# A nanobody against coenzyme PQQ synthesis protein D

Our target was coenzyme PQQ synthesis protein D from Eubacteriales.

Target sequence: MKIKEGFILRKIAGEDIVVPIGNNIADFNGVIRLNESAGFLWKTLQEEISKEDLISSLIKEYEIDETLATKDVEGFLSILEEHKAIEGI

Starting nanobody, numbered sequentially along the chain: QVQLVESGGGLVQAGGSLRLSCAASGSISGIIRMGWYRQAPGKQRELVAVISRAAMIIYADSVEGRSTISSDNAKNTVYLQLSSLKPEDTAVYYCNAVKRPSPGSNQRADYWGQGTQVTVSS

Every structure and binding outcome here came from prediction, and nothing was measured.

## CDR2 and CDR3

We began with M56R in the binder's CDR2, where Met56 rested against target Ala38 and Phe76. In this variant, predicted recognition of the target was far poorer. No reliable pose emerged, probably because a charged side chain was ill suited to that greasy patch. The starting design stayed as our template, the best design so far.

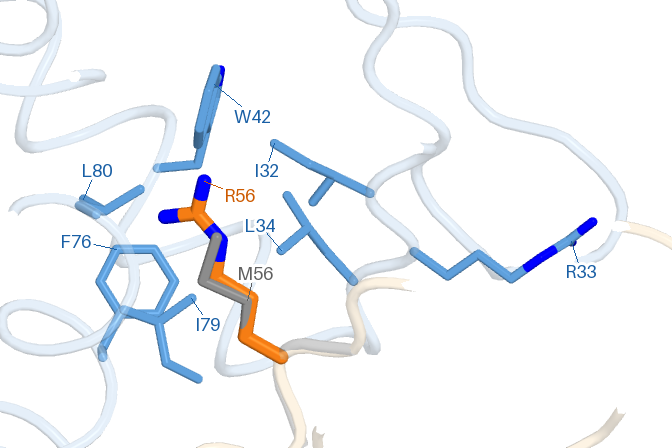
M56R laid onto the earlier pose near target Ile32, Leu34, Phe76 and Ile79, with the old side chain gray, the new one orange and target residues blue. These views use one predicted model apiece and draw its polar contacts as dashes; some don't hold up in repeat predictions, and the text doesn't count them.

Round two brought D110Q, at a CDR3 aspartate with no consistent target contact. Built from the template, this variant was predicted to be much the stronger binder, and it took over as template. Gln110 made no lasting contact either, but binder Arg33, Ile57 and Arg108 gained contacts with target Gly75, Asn35 and Ser78, respectively. Shedding a negative charge may have helped against an acidic target, although the contacts offered no direct explanation.

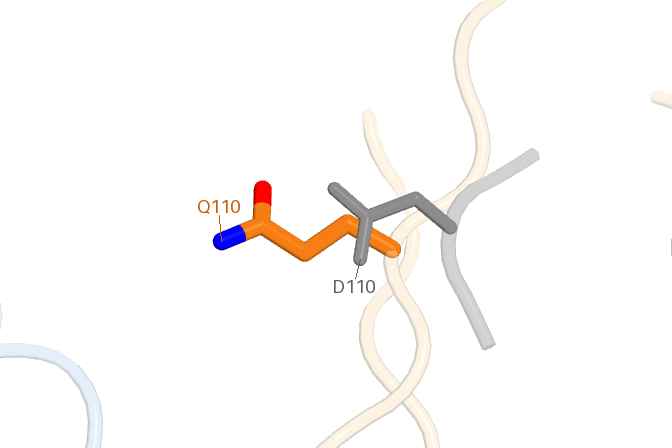
D110Q, with no target residue near enough to draw.

Next came R100K, where the binder's Arg100 formed a salt bridge with target Glu74. The variant showed far poorer predicted binding and was dropped. Lysine only grazed Glu74, and binder Ser29 lost its backbone hydrogen bond to target Lys71. Charge alone was apparently insufficient without arginine's reach and broad guanidinium group.

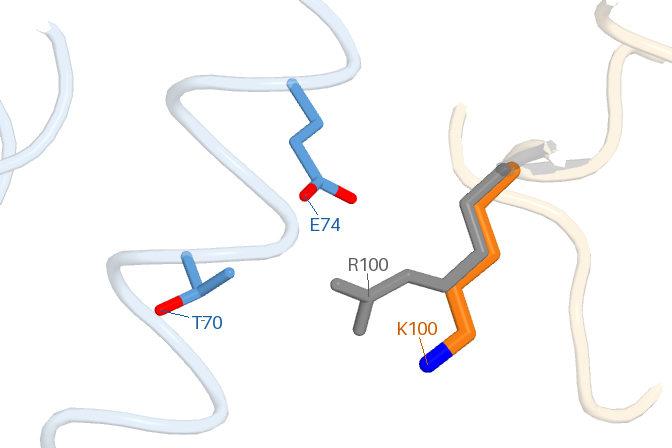
R100K beside target Thr70 and Glu74.

## The target's strand and helical surface

Round four was I57S in CDR2. Binder Ile57 lay against target Asn35 and hydrogen-bonded to it through the backbone. Modeling suggested that, upon I57S, the binder lost affinity, so the template stood. The pose moved, Ser57 paired with the backbone of target Arg33, and binder Tyr37 came away from target Glu82. Isoleucine's preference for an extended strand may have helped brace this segment.

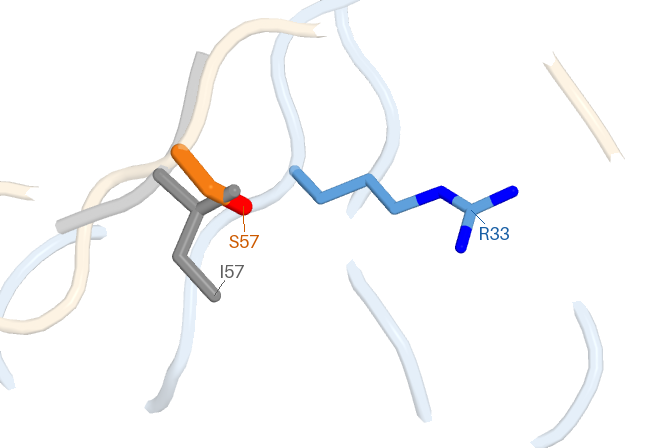
I57S beside target Arg33, with the old binder laid onto the new pose.

We then turned to the binder's own Arg33, in CDR1, with R33E. This arginine touched target Gly75 and Ile79, hydrogen-bonded to Ser78 and formed a salt bridge with Glu82. Compared with the template, R33E produced far looser predicted binding and was discarded. The complex had no dependable pose, plausibly because the attraction to Glu82 had become a repulsion.

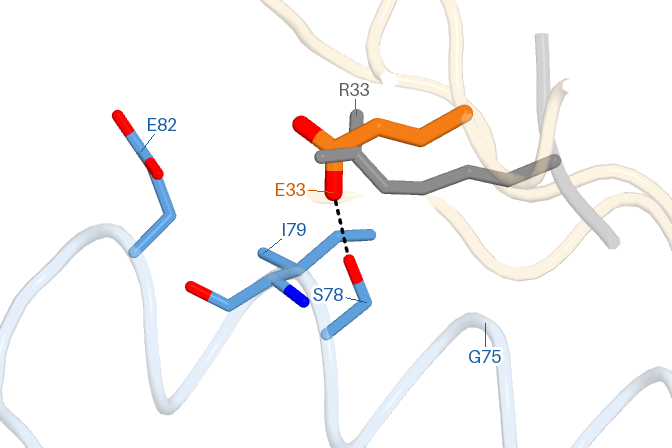
R33E with target Gly75, Ser78, Ile79 and Glu82.

In round six, A54K replaced a CDR2 alanine whose backbone hydrogen-bonded to target Asp72. Predicted recognition was much poorer, and we kept the template. The binder's placement became uncertain. A nearby aspartate might seem to invite lysine, but the surroundings were probably too nonpolar for its charged tip.

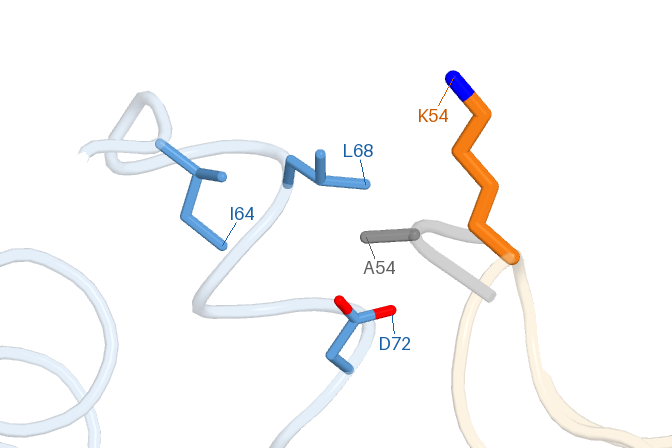
A54K near target Ile64, Leu68 and Asp72.

I32D followed, in CDR1, where binder Ile32 lay along target Lys71, Glu74 and Gly75. This variant was predicted to be by far the weaker binder and went no further. It yielded no trustworthy pose. Aspartate likely sacrificed nonpolar contact while bringing a negative charge close to Glu74.

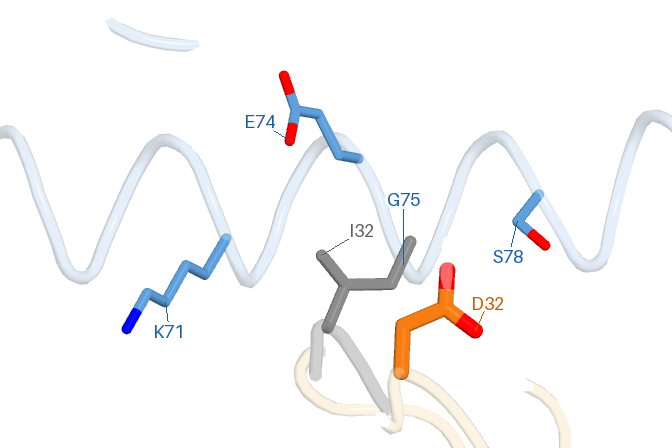
I32D against target Lys71, Glu74, Gly75 and Ser78.

Round eight tested A55G in CDR2, where the backbone of binder Ala55 hydrogen-bonded to target Asn35. The variant showed better predicted binding and became the template. The pose shifted, and Gly55 bonded to the backbone of Asn35. Binder Ser52 reached target Gly75 and binder Ala54 bonded to target Ser37, while binder Arg33 exchanged its bond with the side chain of target Ser78 for one with the backbone. Glycine's small size and flexibility may have let the loop settle better.

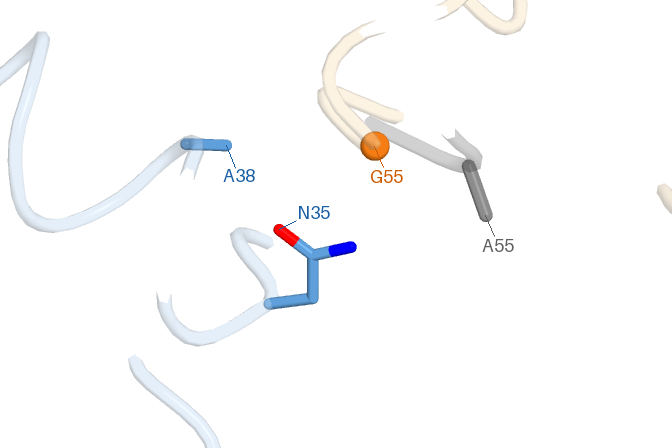
A55G near target Asn35 and Ala38, with the old binder laid onto the new pose.

## Around target Glu74 and Gly75

The next mutation, S52Y, fell on that CDR2 serine resting against target Gly75. Modeling suggested that the binder lost a great deal of affinity, and the template was unchanged. No convincing pose was found. A glycine lets a partner approach a helix closely, which presumably left no room for a tyrosine ring.

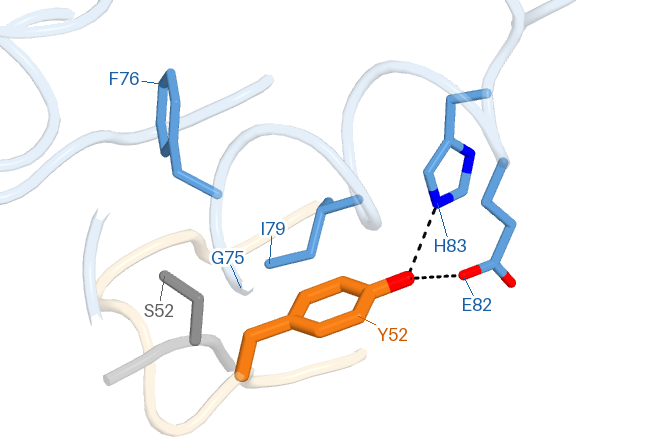
S52Y among target Gly75, Phe76, Ile79, Glu82 and His83.

Round ten returned to binder Ile32, still against target Lys71, Glu74 and Gly75, with I32R. Relative to the template, it produced much looser predicted binding and was set aside. The pose was unreliable. With both charges faring badly, this position seemed to need a nonpolar side chain.

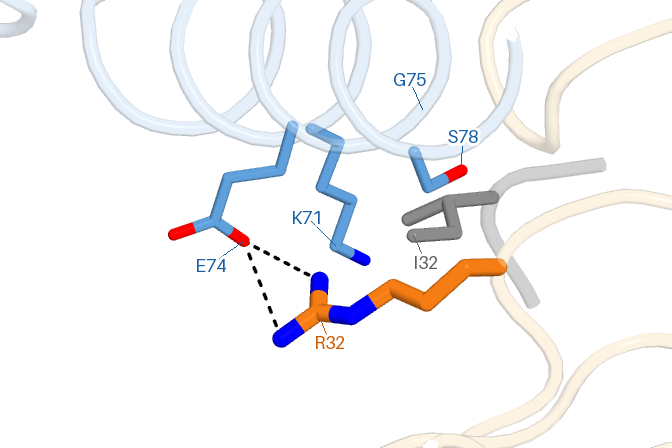
I32R against target Lys71, Glu74, Gly75 and Ser78.

R100K then came up on the Gly55 template, where binder Arg100 still bridged to target Glu74. Predicted recognition was again far poorer, so arginine stayed. This time lysine lay against Glu74 but formed no salt bridge, reinforcing the inference that arginine's geometry mattered.

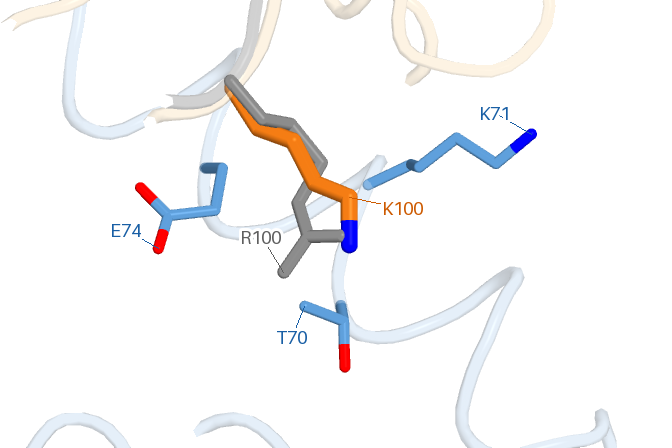
R100K near target Thr70, Lys71 and Glu74.

Round twelve tried I32L, at the binder's contact with target Lys71, Glu74 and Gly75. The variant was predicted to be neither stronger nor weaker, and the template remained. Leucine reached Lys71 and Glu74 but missed Gly75, and binder Arg33 lost its bond to the backbone of target Ser78. Preserving a nonpolar group of similar size appeared sufficient.

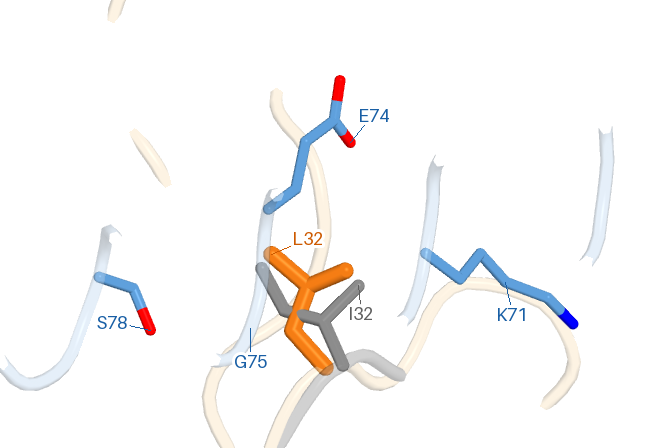
I32L against target Lys71, Glu74, Gly75 and Ser78.

## CDR2 from position 54 to 58

With A54I we revisited binder Ala54, which now touched target Asp72 and Phe76 and bonded through its backbone to Ser37. The variant showed better predicted binding and was adopted as template. Ile54 nestled among target Ser37, Ala38, Leu41, Leu58, Asp72 and Phe76. Its backbone bonded to target Asn35, while binder Gly55 gave up that partner. Isoleucine seemed to fill a largely hydrophobic pocket that alanine underfilled and lysine suited poorly.

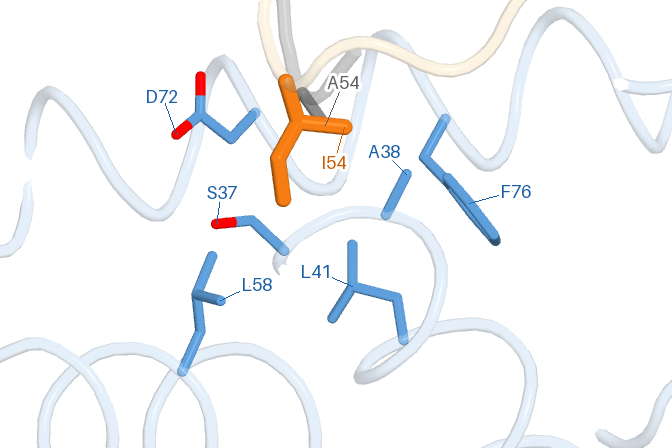
A54I among target Ser37, Ala38, Leu41, Leu58, Asp72 and Phe76.

Round fourteen was I58L, where binder Ile58 sat against target Phe28, Ile32, Ile79 and His83. Modeling suggested that the binder gained affinity, and this became the template. Leucine kept the same neighbors, and binder Arg33 recovered its hydrogen bond to the side chain of target Ser78. Different branching may have improved the fit, but the contacts did not settle why.

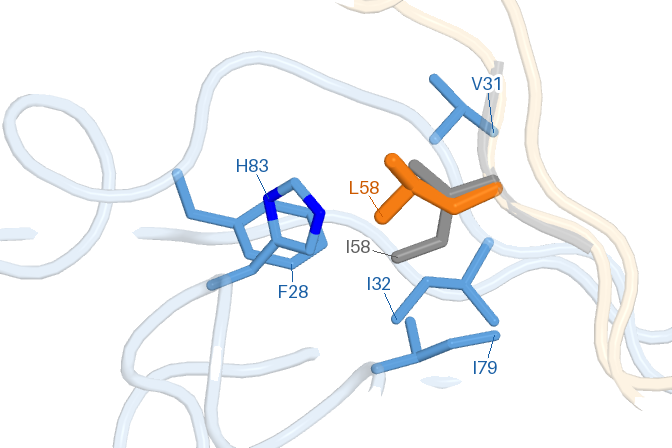
I58L with target Phe28, Val31, Ile32, Ile79 and His83.

Then came G55T, at a binder glycine that now only brushed target Arg33, Leu34, Asn35 and Ala38. Against the template, it produced far looser predicted binding and was not kept. Thr55 contacted target Ser37 and Ala38 and hydrogen-bonded to Asp72, as did binder Ser52 and Arg53. However, Ser52 left target Gly75, and binder Arg33 lost part of its hold on target Ser78. The added bulk probably distorted the loop, at a cost the new bonds could not repay.

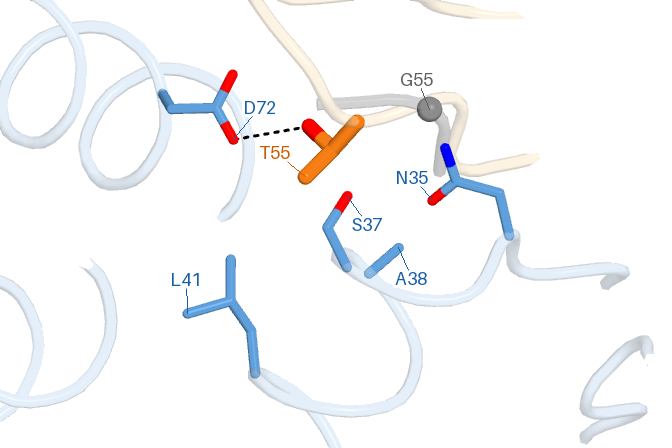
G55T near target Asn35, Ser37, Ala38, Leu41 and Asp72.

## CDR1 beside target Lys71

Round sixteen introduced S29D, where the backbone of binder Ser29 hydrogen-bonded to target Lys71. Predicted recognition was intact but no better, so the template stayed. Asp29 kept that bond and added a salt bridge to Lys71. An exposed ion pair may gain little over leaving both charges in water.

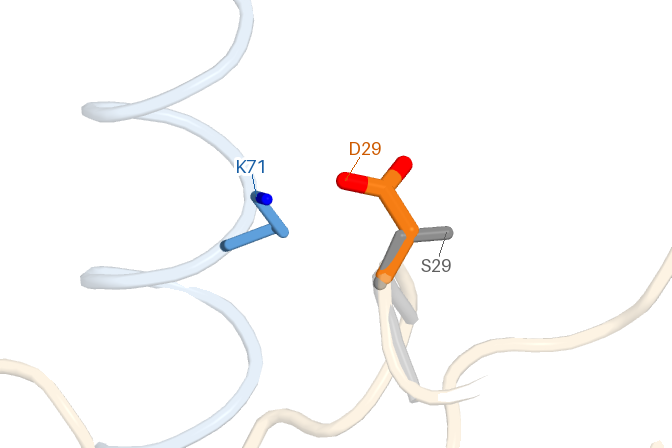
S29D beside target Lys71.

I32L was then built on the current template, whose Ile32 still touched target Lys71, Glu74 and Gly75. The variant was predicted to bind about as well, and isoleucine was retained. Leucine again missed Gly75, and binder Arg33 lost a hydrogen bond to target Ser78, both apparently affordable losses.

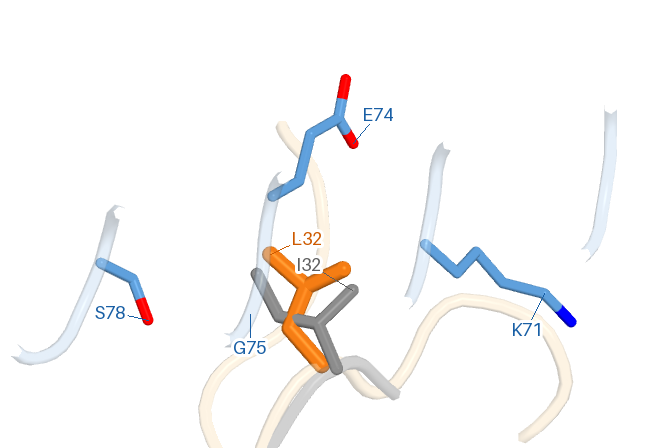
I32L on the later template, beside target Lys71, Glu74, Gly75 and Ser78.

In round eighteen, S29G removed the side chain of the binder serine whose backbone bonded to target Lys71. The variant showed essentially unchanged predicted binding and did not replace the template. Gly29 kept the bond, suggesting that the backbone did the work here.

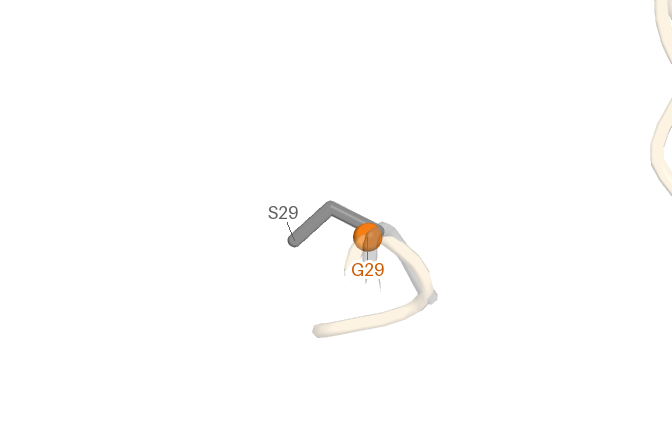
S29G, with no target residue within drawing range.

## What the target wants from a binder

The best design carried D110Q, A55G, A54I and I58L. It had a confidently modeled interface and was predicted to bind far better than the starting nanobody.

Final sequence: QVQLVESGGGLVQAGGSLRLSCAASGSISGIIRMGWYRQAPGKQRELVAVISRIGMILYADSVEGRSTISSDNAKNTVYLQLSSLKPEDTAVYYCNAVKRPSPGSNQRAQYWGQGTQVTVSS

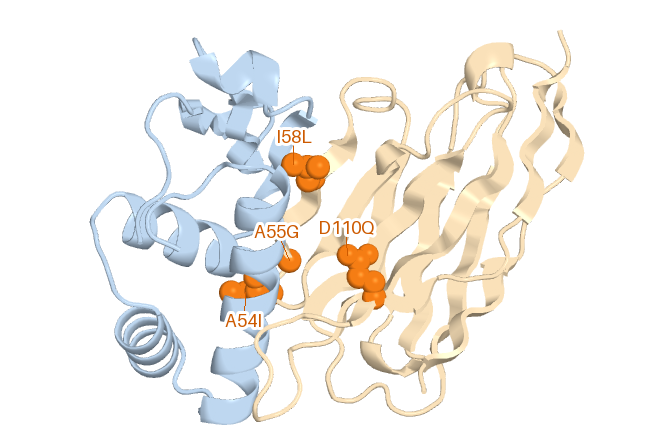
The final complex, with the target pale blue, the binder pale orange and side chains that differ from the start as orange spheres.

The predictions favored a hydrophobic core supplied by CDR2. Binder Ile54 filled the pocket by target Leu41 and Phe76, Met56 lay against target Leu34, Phe76, Ile79 and Leu80, and Leu58 covered target Phe28 and Ile79. Alongside, the backbones of binder Ile57 and Tyr59 paired with the target's strand at Arg33 and Val31, and isoleucine was preferred to serine at 57.

Along the target's acidic helix, they favored binder Arg33 facing Glu82 and Arg100 facing Glu74, with the untested Arg108 also bridging to Glu81. In the binder, position 32 took isoleucine or leucine, 52 did best with the small serine, 55 with glycine and 110 with neutral glutamine, while 29 accepted serine, aspartate or glycine.

The predictions argued against charges at binder positions 32, 54 and 56, bulk at 52 or 55, an acid at 33 and lysine at 100. Added hydrogen bonds or salt bridges did not by themselves improve predicted binding to this target.